The target is acyl carrier protein from a Syntrophomonadaceae bacterium.

Target sequence: MREKKSTLINVIREMVAEVLEIQLSTVSLDSRFGKDLKEDSLAVTEILLQLEEKYGIDIPEDTAQDIGTVRDLVEYMEKRFKEG

Starting antibody Fv, numbered sequentially along each chain: VH: EVQLQQSGPELVKPGASVKISCKASGYTSTYYTMNWMKQSPEKSLEWIGEIKSGTGSTTDNQKFKAKATLTVDKSSSTAYMQLKSLTSEDSAVYYCARSRLEYWGQGTSVTVSS VL: DIVLTQSPASLAVSLGQRATISCRASESVKFRRFNLMQWYQQKPGQPPKVLIYAASNLESGVPARFSGSGSGTDFSLNIHPVEEDDIAMYFCQQNLKRPLTFGGGTKLEIK

In silico complex, binder last:
């Protein structure tokens, strides 16, 4: 499945807001998931799981380590959609 | 303190529909996922589905796809589950629970009898 | 669907002893470094109350005599020492795949 970048940004921001139970207005592209995804909080892990389920993909563990912000995640998903 | 208050017990006839409400209080955010579960006296808990409060999107257990419809009203912080075409097999206690299933409503008993 | 098989279906334990409840999943419930298994206590007329999340993490406000362990497909809930307040049904539940599924439950009694 492919998404426009603006739609993908909104999907990811809404997913973050819902998992963390915070207002959507506080979720920006520069919002950080944490310093190191391999020490993931359960909440970040749930976000990754939902993305894999929604788009039918597998996000490799070594790739997930490089994702520190909402922007990084959006850009990874865009790259993945081009390759697929 | 988060609290989920469900609507009261329902006694209904076969073929009827019911709409169960689940009102959230103590939240500061309108963004959450609401889950719905069925518990029959002689069966384990079954997950019916979830609805995301922000988008209204749902993920349904296929077993309940034709039985249950999930909705939310963001302005009142209330989620709803409508059960239709009721039979005696639908008699159960129904629960709502938020995102991580850590806060559950008190349950709504639905009894379908002729 | 991921099937969760609890054992035993019921058990009776003396006050102060250890109760161990097993939950086996039909496929792994591990995602990255987390095992997405939860444990619940349910007393009659009440909703389930979460005890353990992510297989081994104690929920806030739950006594330390409850503990969870396991990985992949095999999980356990331990209660030690068992107290009278622990008379209840106990359920495991997986959060890895939709539909979310629950174990069949284990009834704990004091003998």
């Amino acid at each position: 499945m492919r998404e426009k970048k603006s739609t993908l940004i909104n999907v990811i921001r809404e997913m973050v807001a819902e998992v963390l139970e915070i207002q959507l207005s506080t979720v920006s592209l520069d919002s950080r998931f944490g310093k190191d995804l391999k020490e993931d909080s359960l909440a970040v892990t749930e976000i990754l799981l939902q993305l894999e389920e929604k788009y039918g993909i597998d996000i490799p563990e070594d790739t997930a380590q490089d994702i520190g912000t909402v922007r990084d995640l959006v850009e990874y998903m865009e790259k993945r959609f081009k390759e697929g | 303190e988060v609290q989920l208050q469900q609507s009261g017990p329902e006694l209904v006839k076969p073929g009827a529909s019911v709409k169960i409400s689940c009102k959230a209080s103590g939240y500061t955010s309108t963004y959450y996922t609401m889950n719905w579960m069925k518990q029959s006296p002689e069966k384990s808990l079954e997950w019916i589905g979830e609805i995301k409060s922000g988008t209204g999107s749902t993920t349904d257990n296929q077993k309940f796809k034709a039985k249950a419809t999930l909705t939310v009203d963001k302005s009142s912080s209330t989620a709803y589950m409508q059960l239709k075409s009721l039979t005696s097999e639908d008699s159960a206690v129904y629960y709502c629970a938020r995102s991580r299933l850590e806060y559950w409503g008190q349950g709504t008993s639905v009894t379908v009898s002729s | 669907d991921i099937v969760l098989t609890q054992s035993p279906a019921s058990l009776a334990v003396s006050l102060g002893q250890r109760a161990t409840i097993s939950c086996r999943a039909s496929e792994s419930v591990k995602f990255r470094r987390f095992n997405l298994m939860q444990w619940y206590q349910q007393k009659p007329g009440q909703p389930p109350k979460v005890l353990i999340y992510a297989a081994s993490n104690l929920e806030s406000g739950v006594p330390a005599r409850f503990s969870g362990s396991g990985s992949g497909t095999d999980f356990s809930l331990n209660i030690h020492p068992v107290e009278e307040d622990d008379i209840a049904m106990y359920f495991c539940q997986q959060n890895l795949k939709r539909p979310l599924t629950f174990g069949g439950g284990t009834k704990l009694e004091i003998k």

All structures and changes in binding described here are computed predictions, not measurements.

## Mutant 1: VL Arg32

The replacement is VL p.Arg32Leu, in CDR-L1. The arginine lies against target Leu48, forms a salt bridge with Glu52 and hydrogen-bonds to the Ile59 backbone. Predicted binding is improved, and this mutant becomes the parent, the design on which further replacements are made and judged. Leucine nestles among target Thr45, Leu48, Ile59 and Glu61. Covering this partly nonpolar patch is probably worth more than the lost polar bonds.

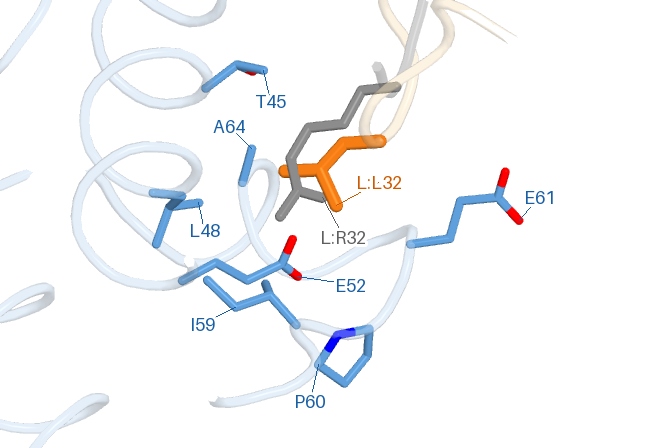
VL p.Arg32Leu, with the old side chain gray, the new one orange and target residues, including Leu48, Glu52 and Ile59, blue. Only one of the repeated predictions is pictured each time, with dashes for its possible hydrogen bonds; only those that persist from model to model count as bonds in the text.

## Mutant 2: VH Thr28, Lys52; VL Arg33, Phe34

VH p.Thr28Met and p.Lys52Ala accompany VL p.Arg33His and p.Phe34Thr. In the parent, VH Thr28 grazes target Gln23, and VH Lys52 contacts Glu18 and Gln50. VL Arg33 hydrogen-bonds to target Ser41, while VL Phe34 covers Ser41, Leu42 and Thr45.

Predicted binding is reduced, so the parent stays. Methionine's backbone bonds to target Gln23 and histidine to Glu61, but alanine and threonine hardly reach the target. Shortening those two side chains may outweigh the gains.

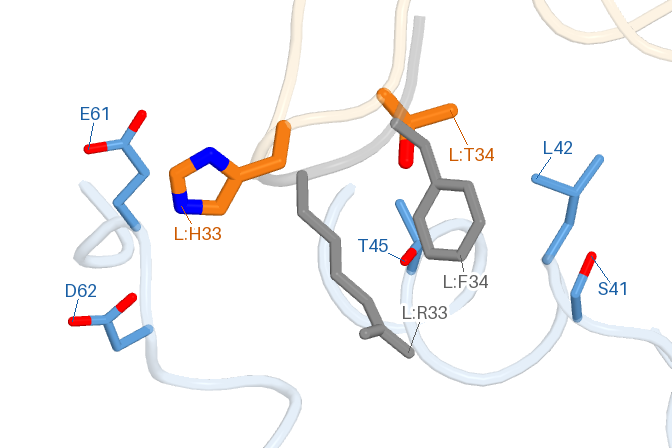
VL p.Phe34Thr and p.Arg33His with target Ser41, Leu42, Thr45 and Glu61.

## Mutant 3: VL Phe31, Leu32

VL p.Phe31Asp and p.Leu32Val alter neighbors that together cover target Thr45, Leu48, Leu49, Glu52, Ile59 and Glu61. The pair greatly reduces predicted binding and is dropped. The antibody docks differently, with aspartate at target Lys54 and Tyr55, and valine at Thr7 and Leu8. A carboxylate likely suits the original leucine-rich patch poorly, though the smaller valine could contribute.

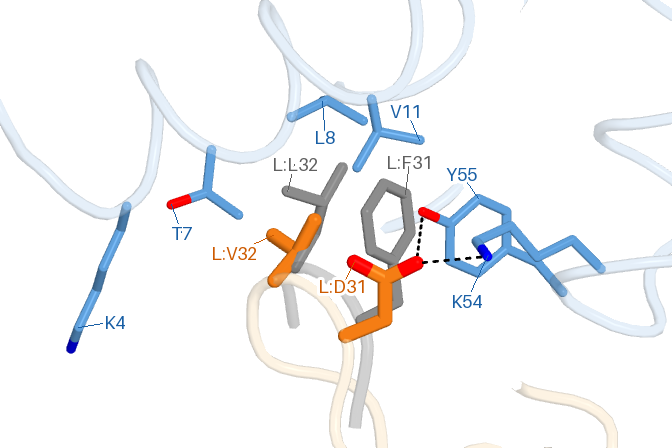
VL p.Phe31Asp and p.Leu32Val near target Thr7, Leu8, Lys54 and Tyr55, with the parent overlaid on the mutant's pose.

## Mutant 4: VH Thr30, Arg100; VL Phe34, Leu36

This mutant combines VH p.Thr30Asp and p.Arg100Asn with VL p.Phe34Tyr and p.Leu36Pro. The VH Thr30 backbone bonds to target Gln23, and VH Arg100 pairs with Glu39 and Glu46. VL Phe34 rests on target Ser41, Leu42 and Thr45, while VL Leu36 brushes Leu42 and Leu49.

Predicted binding is sharply reduced, and the parent stands. No reliable complex emerges. Lost salt bridges or a proline-distorted backbone are plausible causes that cannot be separated here.

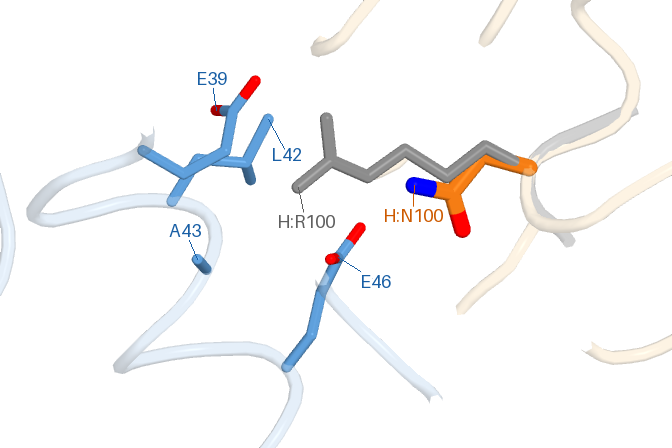
VH p.Arg100Asn overlaid on the parent's pose, near target Glu39, Leu42 and Glu46.

## Mutant 5: VH Arg98, Arg100

VH p.Arg98Lys and p.Arg100Leu change two CDR-H3 arginines, the first paired with target Glu21 and the second with Glu39 and Glu46. With predicted binding greatly reduced, neither is kept. The antibody cannot be placed with confidence. This acidic surface may need arginine's charge and reach: lysine retains the charge on a shorter arm, and leucine offers neither.

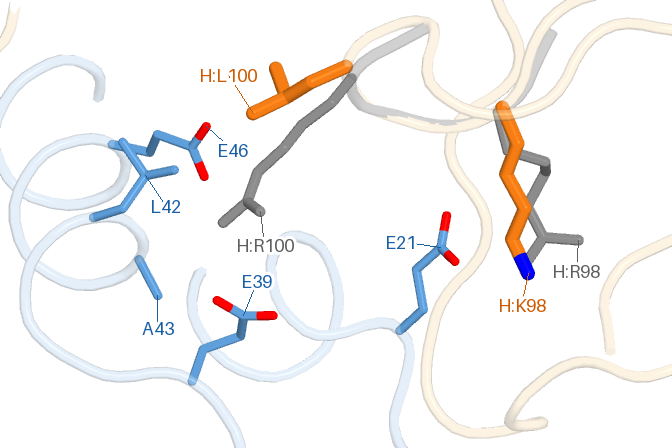
VH p.Arg98Lys and p.Arg100Leu overlaid on the parent's pose, near target Glu21, Glu39 and Glu46.

## Mutant 6: VH Thr55, Ser99

The replacements are VH p.Thr55Arg and p.Ser99Arg. The threonine only skims target Glu14, while the serine hydrogen-bonds to Glu21. Together they improve predicted binding and enter the parent.

VH Arg55 forms a salt bridge with target Glu14. VH Arg99 forms another with Glu39 while holding Glu21 through a backbone hydrogen bond. A close approach of like charges, VH Glu102 and target Glu21, also disappears. Better charge matching is the likely benefit, although neither arginine can be credited alone.

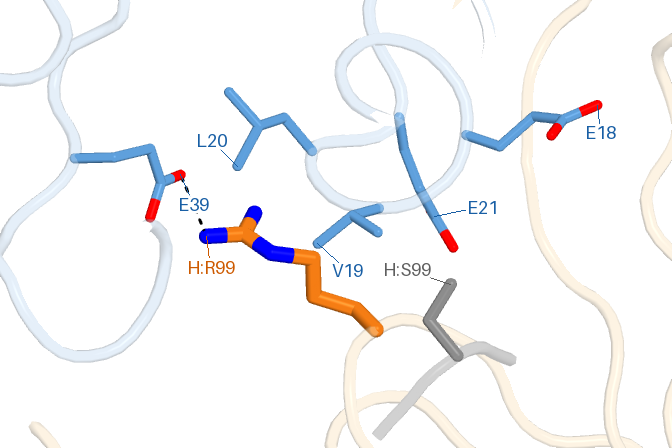
VH p.Ser99Arg with target Val19, Glu21 and Glu39.

## Mutant 7: VH Thr30, Ser53, Arg100; VL Leu96

VH p.Thr30Ala, p.Ser53Arg and p.Arg100Val come with VL p.Leu96Asn. The old residues, respectively, hydrogen-bond to target Gln23, graze Glu18, pair with Glu46 and lean on Leu49. A large reduction in predicted binding leaves the parent in place. The docking is too uncertain to interpret, but removing VH Arg100 is a recurring suspect, and asparagine is probably a poor partner for target Leu49.

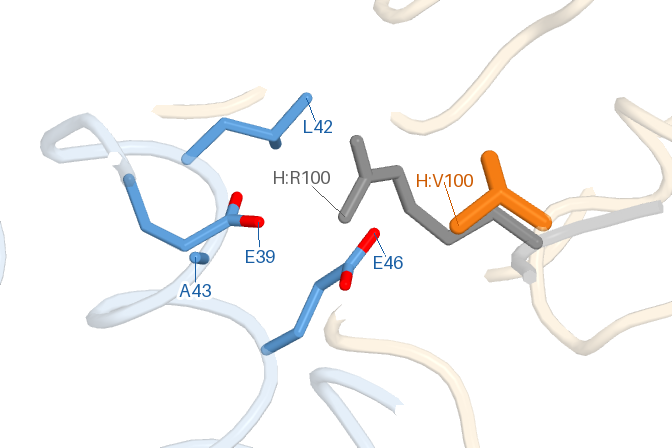
VH p.Arg100Val overlaid on the parent's pose, near target Glu39, Leu42 and Glu46.

## Mutant 8: VH Thr30, Tyr31, Lys52, Arg55

Here VH carries p.Thr30Gly, p.Tyr31Asp, p.Lys52Asn and p.Arg55Lys. The threonine bonds to target Gln23, and the tyrosine spans Ala17, Glu18 and Leu24. The original lysine meets target Glu18 and Gln50, and the arginine pairs with Glu14.

Predicted binding is strongly reduced, and the set is discarded. VH Lys55 preserves the bridge to target Glu14, but the other new residues make only glancing contact, and VH Ser29 loses its hold on Ile22 and Gln23. Less packing and a more negative binder probably both matter.

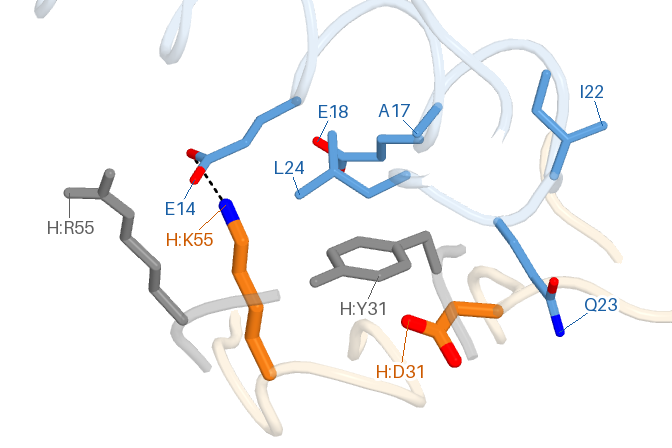
VH p.Tyr31Asp and p.Arg55Lys with target Glu14, Ala17, Glu18 and Leu24.

## Mutant 9: VH Ser29

VH p.Ser29Phe replaces a CDR-H1 serine that hydrogen-bonds to the backbone of target Ile22 and Gln23, and to the Gln23 side chain. On its own, it greatly reduces predicted binding and is not retained. No dependable binding arrangement is found. Phenylalanine lacks the bonding hydroxyl and is probably too bulky to sit so near this target loop.

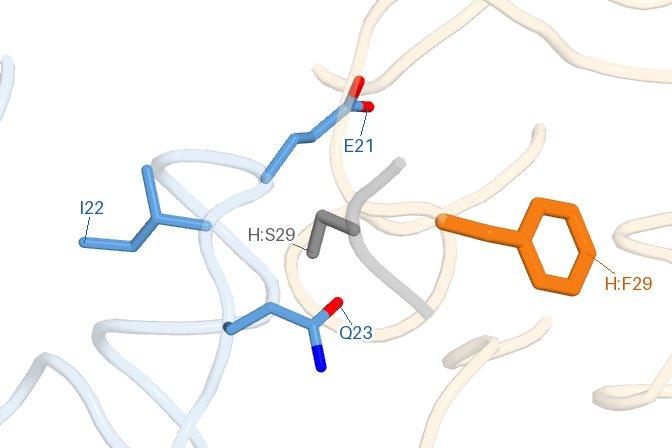
VH p.Ser29Phe overlaid on the parent's pose, near target Glu21, Ile22 and Gln23.

## Mutant 10: VH Tyr31; VL Leu32, Arg33, Leu96

VH p.Tyr31Ala joins VL p.Leu32Ile, p.Arg33Pro and p.Leu96Met. The tyrosine covers target Ala17, Glu18 and Leu24. VL Leu32 touches target Thr45, Ile59 and Glu61, VL Arg33 bonds to Ser41, and VL Leu96 meets Leu49.

Predicted binding is greatly reduced, so the parent remains. The antibody shifts, putting isoleucine at target Glu61 and Asp62. Alanine misses target Leu24 and proline has no lasting contact, though methionine retains Leu49. The missing ring and a reshaped CDR-L1 are both possible causes.

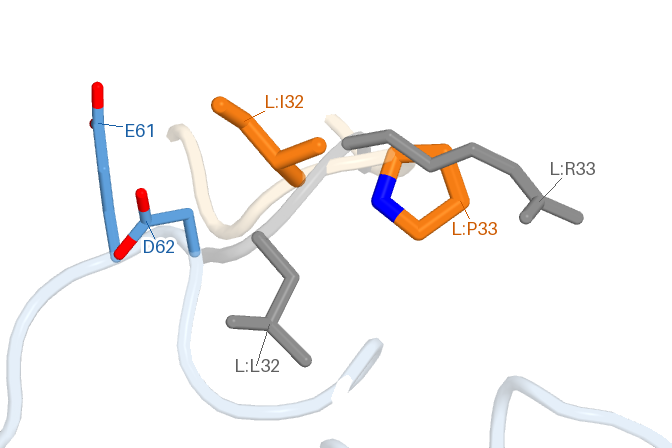
VL p.Leu32Ile and p.Arg33Pro near target Glu61 and Asp62, with the parent overlaid on the mutant's pose.

## Mutant 11: VH Met34; VL Phe31

VH p.Met34Val changes a residue with no persistent target contact, while VL p.Phe31Tyr changes the ring lying on target Thr45, Leu48, Leu49 and Glu52. Predicted binding is essentially unchanged, and neither is adopted. Valine makes no lasting contact either. Tyrosine keeps the packing and adds a hydrogen bond to target Glu52, while CDR-H3 contacts rearrange. The ring seems to matter more than its hydroxyl.

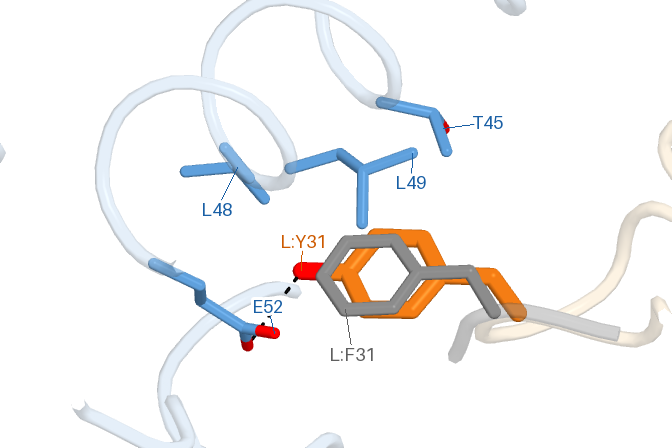
VL p.Phe31Tyr with target Thr45, Leu48, Leu49 and Glu52.

## Mutant 12: VH Tyr32, Arg100

VH p.Tyr32Lys and p.Arg100Lys replace a ring resting on target Glu21 and an arginine paired with Glu46. Predicted binding is severely reduced, and the parent is kept. The modelled complex is unreliable, so new contacts are unknown. Since net positive charge rises, side-chain shape apparently matters too, even opposite glutamates.

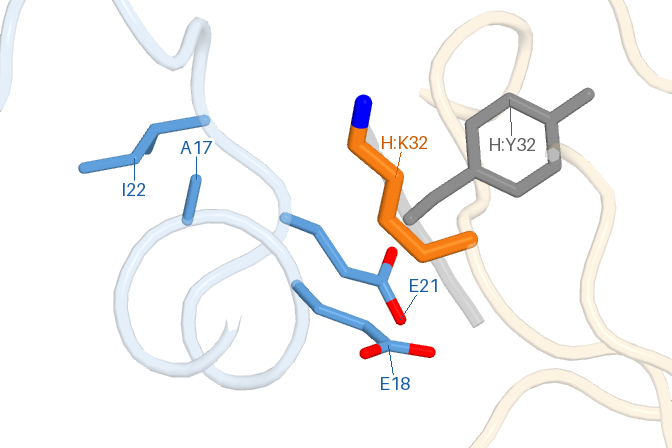
VH p.Tyr32Lys with target Glu18, Glu21 and Ile22.

## Mutant 13: VH Ser29, Arg100

VH p.Arg100Lys now accompanies VH p.Ser29Gly. The arginine bridges to target Glu46, and the serine bonds to Ile22 and Gln23. The result is reduced predicted binding, and both are set aside. Glycine only brushes the target loop and lysine scarcely reaches Glu46, which VH Arg99 takes up. Lysine thus appears an imperfect substitute, although the lost hydroxyl may share the blame.

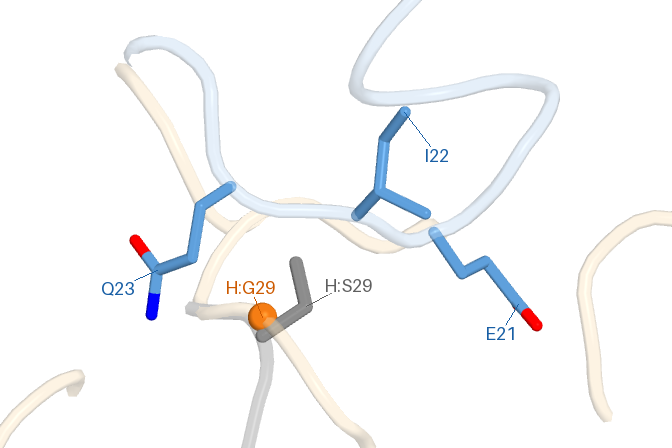
VH p.Ser29Gly with target Glu21, Ile22 and Gln23.

## Mutant 14: VH Gly54; VL Phe31

VH p.Gly54Phe is paired with VL p.Phe31Tyr. The glycine backbone bonds to target Glu18, and the VL ring covers Thr45, Leu48, Leu49 and Glu52. Predicted binding stays about the same, and the parent is retained. VH Phe54 finds no stable partner, but VH Lys52 gains a salt bridge to target Glu18, perhaps offsetting the lost bond. Tyrosine again preserves the packing, now bonding to the backbone of target Leu48 and Leu49.

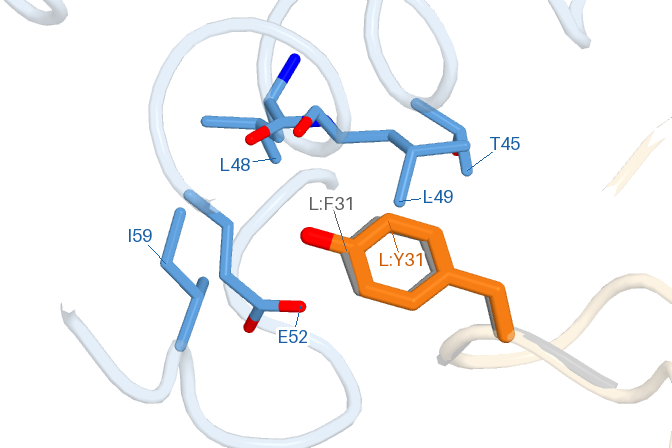
VL p.Phe31Tyr with target Thr45, Leu48, Leu49, Glu52 and Ile59.

## Mutant 15: VH Thr30, Thr33, Gly54; VL Lys30

VH p.Thr30Asp, p.Thr33Ile and p.Gly54Val come with VL p.Lys30Trp. VH Thr30 hydrogen-bonds to target Gln23, and the VH Gly54 backbone to Glu18. VH Thr33 lightly touches target Glu18 and Glu21, and VL Lys30 grazes Glu61.

Predicted binding is improved, and all four pass into the parent. Tryptophan lies against target Glu61 and hydrogen-bonds to it, isoleucine presses on Glu18, and VH Lys52 gains a bridge to Glu18. Aspartate and valine give up their predecessors' bonds. Added packing plausibly outweighs those losses, but no replacement is isolated.

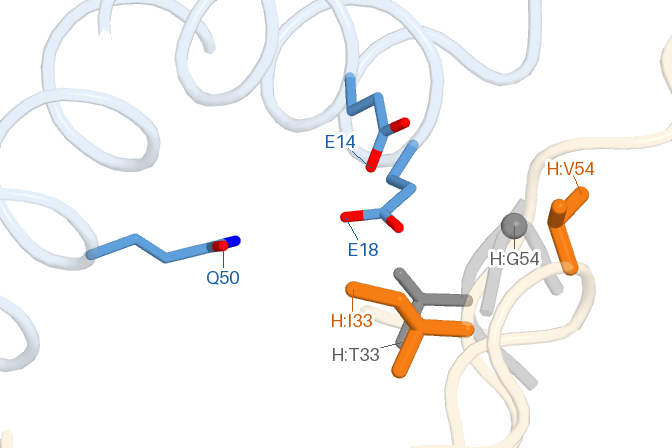
VH p.Thr33Ile and p.Gly54Val with target Glu14, Glu18 and Gln50.

## Mutant 16: VH Tyr27, Tyr32, Lys52; VL Trp30

The replacements are VH p.Tyr27Lys, p.Tyr32His and p.Lys52Asn, plus VL p.Trp30Lys. Both tyrosines rest on target Glu21, the lysine pairs with Glu18, and the tryptophan holds Glu61. Predicted binding is greatly reduced, and none is carried forward. There is no trustworthy docking to inspect, but giving up three large rings and a salt bridge probably removes too much support.

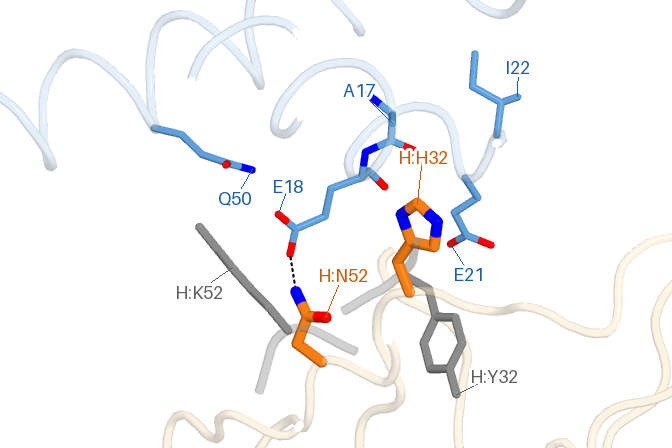
VH p.Tyr32His and p.Lys52Asn with target Glu18, Glu21 and Gln50.

## Mutant 17: VL Leu32

VL p.Leu32Met replaces the leucine seated among target Thr45, Leu48, Ile59 and Glu61. With predicted binding effectively unchanged, leucine stays. Methionine keeps those contacts and extends to target Pro60, Thr63 and Ala64. The cost of ordering a more flexible side chain may cancel the extra packing.

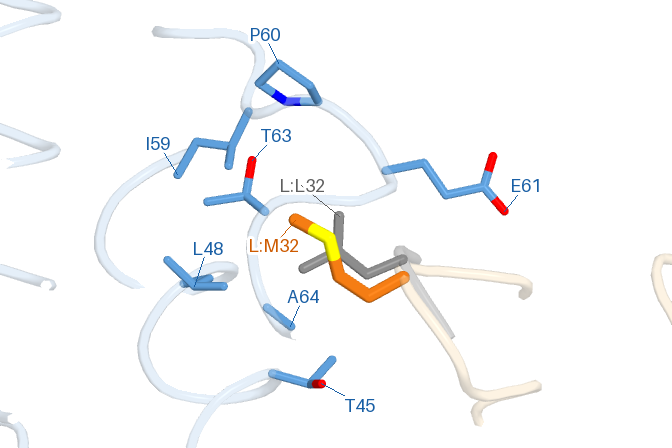
VL p.Leu32Met with target Thr45, Leu48, Ile59, Pro60, Glu61 and Ala64.

## The resulting design and what the target favors

The best design is mutant 15, whose predicted binding is greatly improved over the start. It carries VH p.Thr30Asp, p.Thr33Ile, p.Gly54Val, p.Thr55Arg and p.Ser99Arg, with VL p.Lys30Trp and p.Arg32Leu.

Final sequence: VH: EVQLQQSGPELVKPGASVKISCKASGYTSDYYIMNWMKQSPEKSLEWIGEIKSVRGSTTDNQKFKAKATLTVDKSSSTAYMQLKSLTSEDSAVYYCARRRLEYWGQGTSVTVSS VL: DIVLTQSPASLAVSLGQRATISCRASESVWFLRFNLMQWYQQKPGQPPKVLIYAASNLESGVPARFSGSGSGTDFSLNIHPVEEDDIAMYFCQQNLKRPLTFGGGTKLEIK

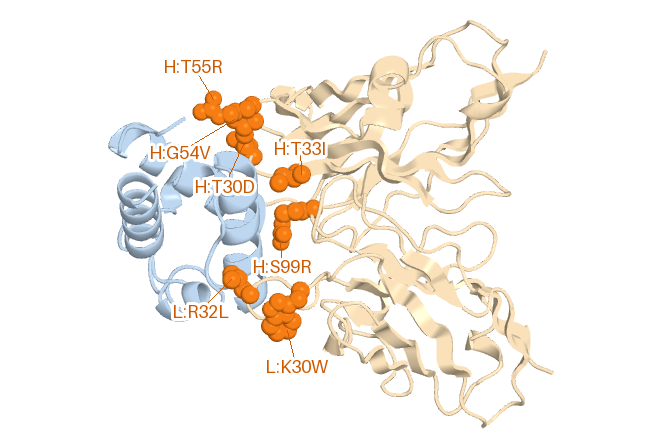
The whole final complex, with the target pale blue, the binder pale orange and side chains that differ from the start as orange spheres.

The predictions favor long, positive side chains opposite the target's acids: VH Lys52 at Glu18, VH Arg55 at Glu14, VH Arg98 at Glu21, and VH Arg99 and Arg100 at Glu46. Every mutant lacking VH Arg100 has reduced predicted binding, though each carries other replacements. Around target Ala17 to Leu24, the favored arrangement is a small hydrogen-bonding serine at VH 29, with tyrosines at VH 27, 31 and 32.

Along target Leu42, Thr45, Leu48, Leu49 and Ile59, the predictions favor nonpolar cover: phenylalanine or tyrosine at VL 31 and leucine or methionine at VL 32, supported by VL Phe34 and Leu96. VL Trp30 and VH Ile33 add packing as part of a favorable group.

The clearest thing to avoid is a bulky ring at VH 29. Combined replacements also argue against aspartate at VH 31 or VL 31, proline in CDR-L1, shortening VH Lys52, and trading the contacting rings for small or charged residues.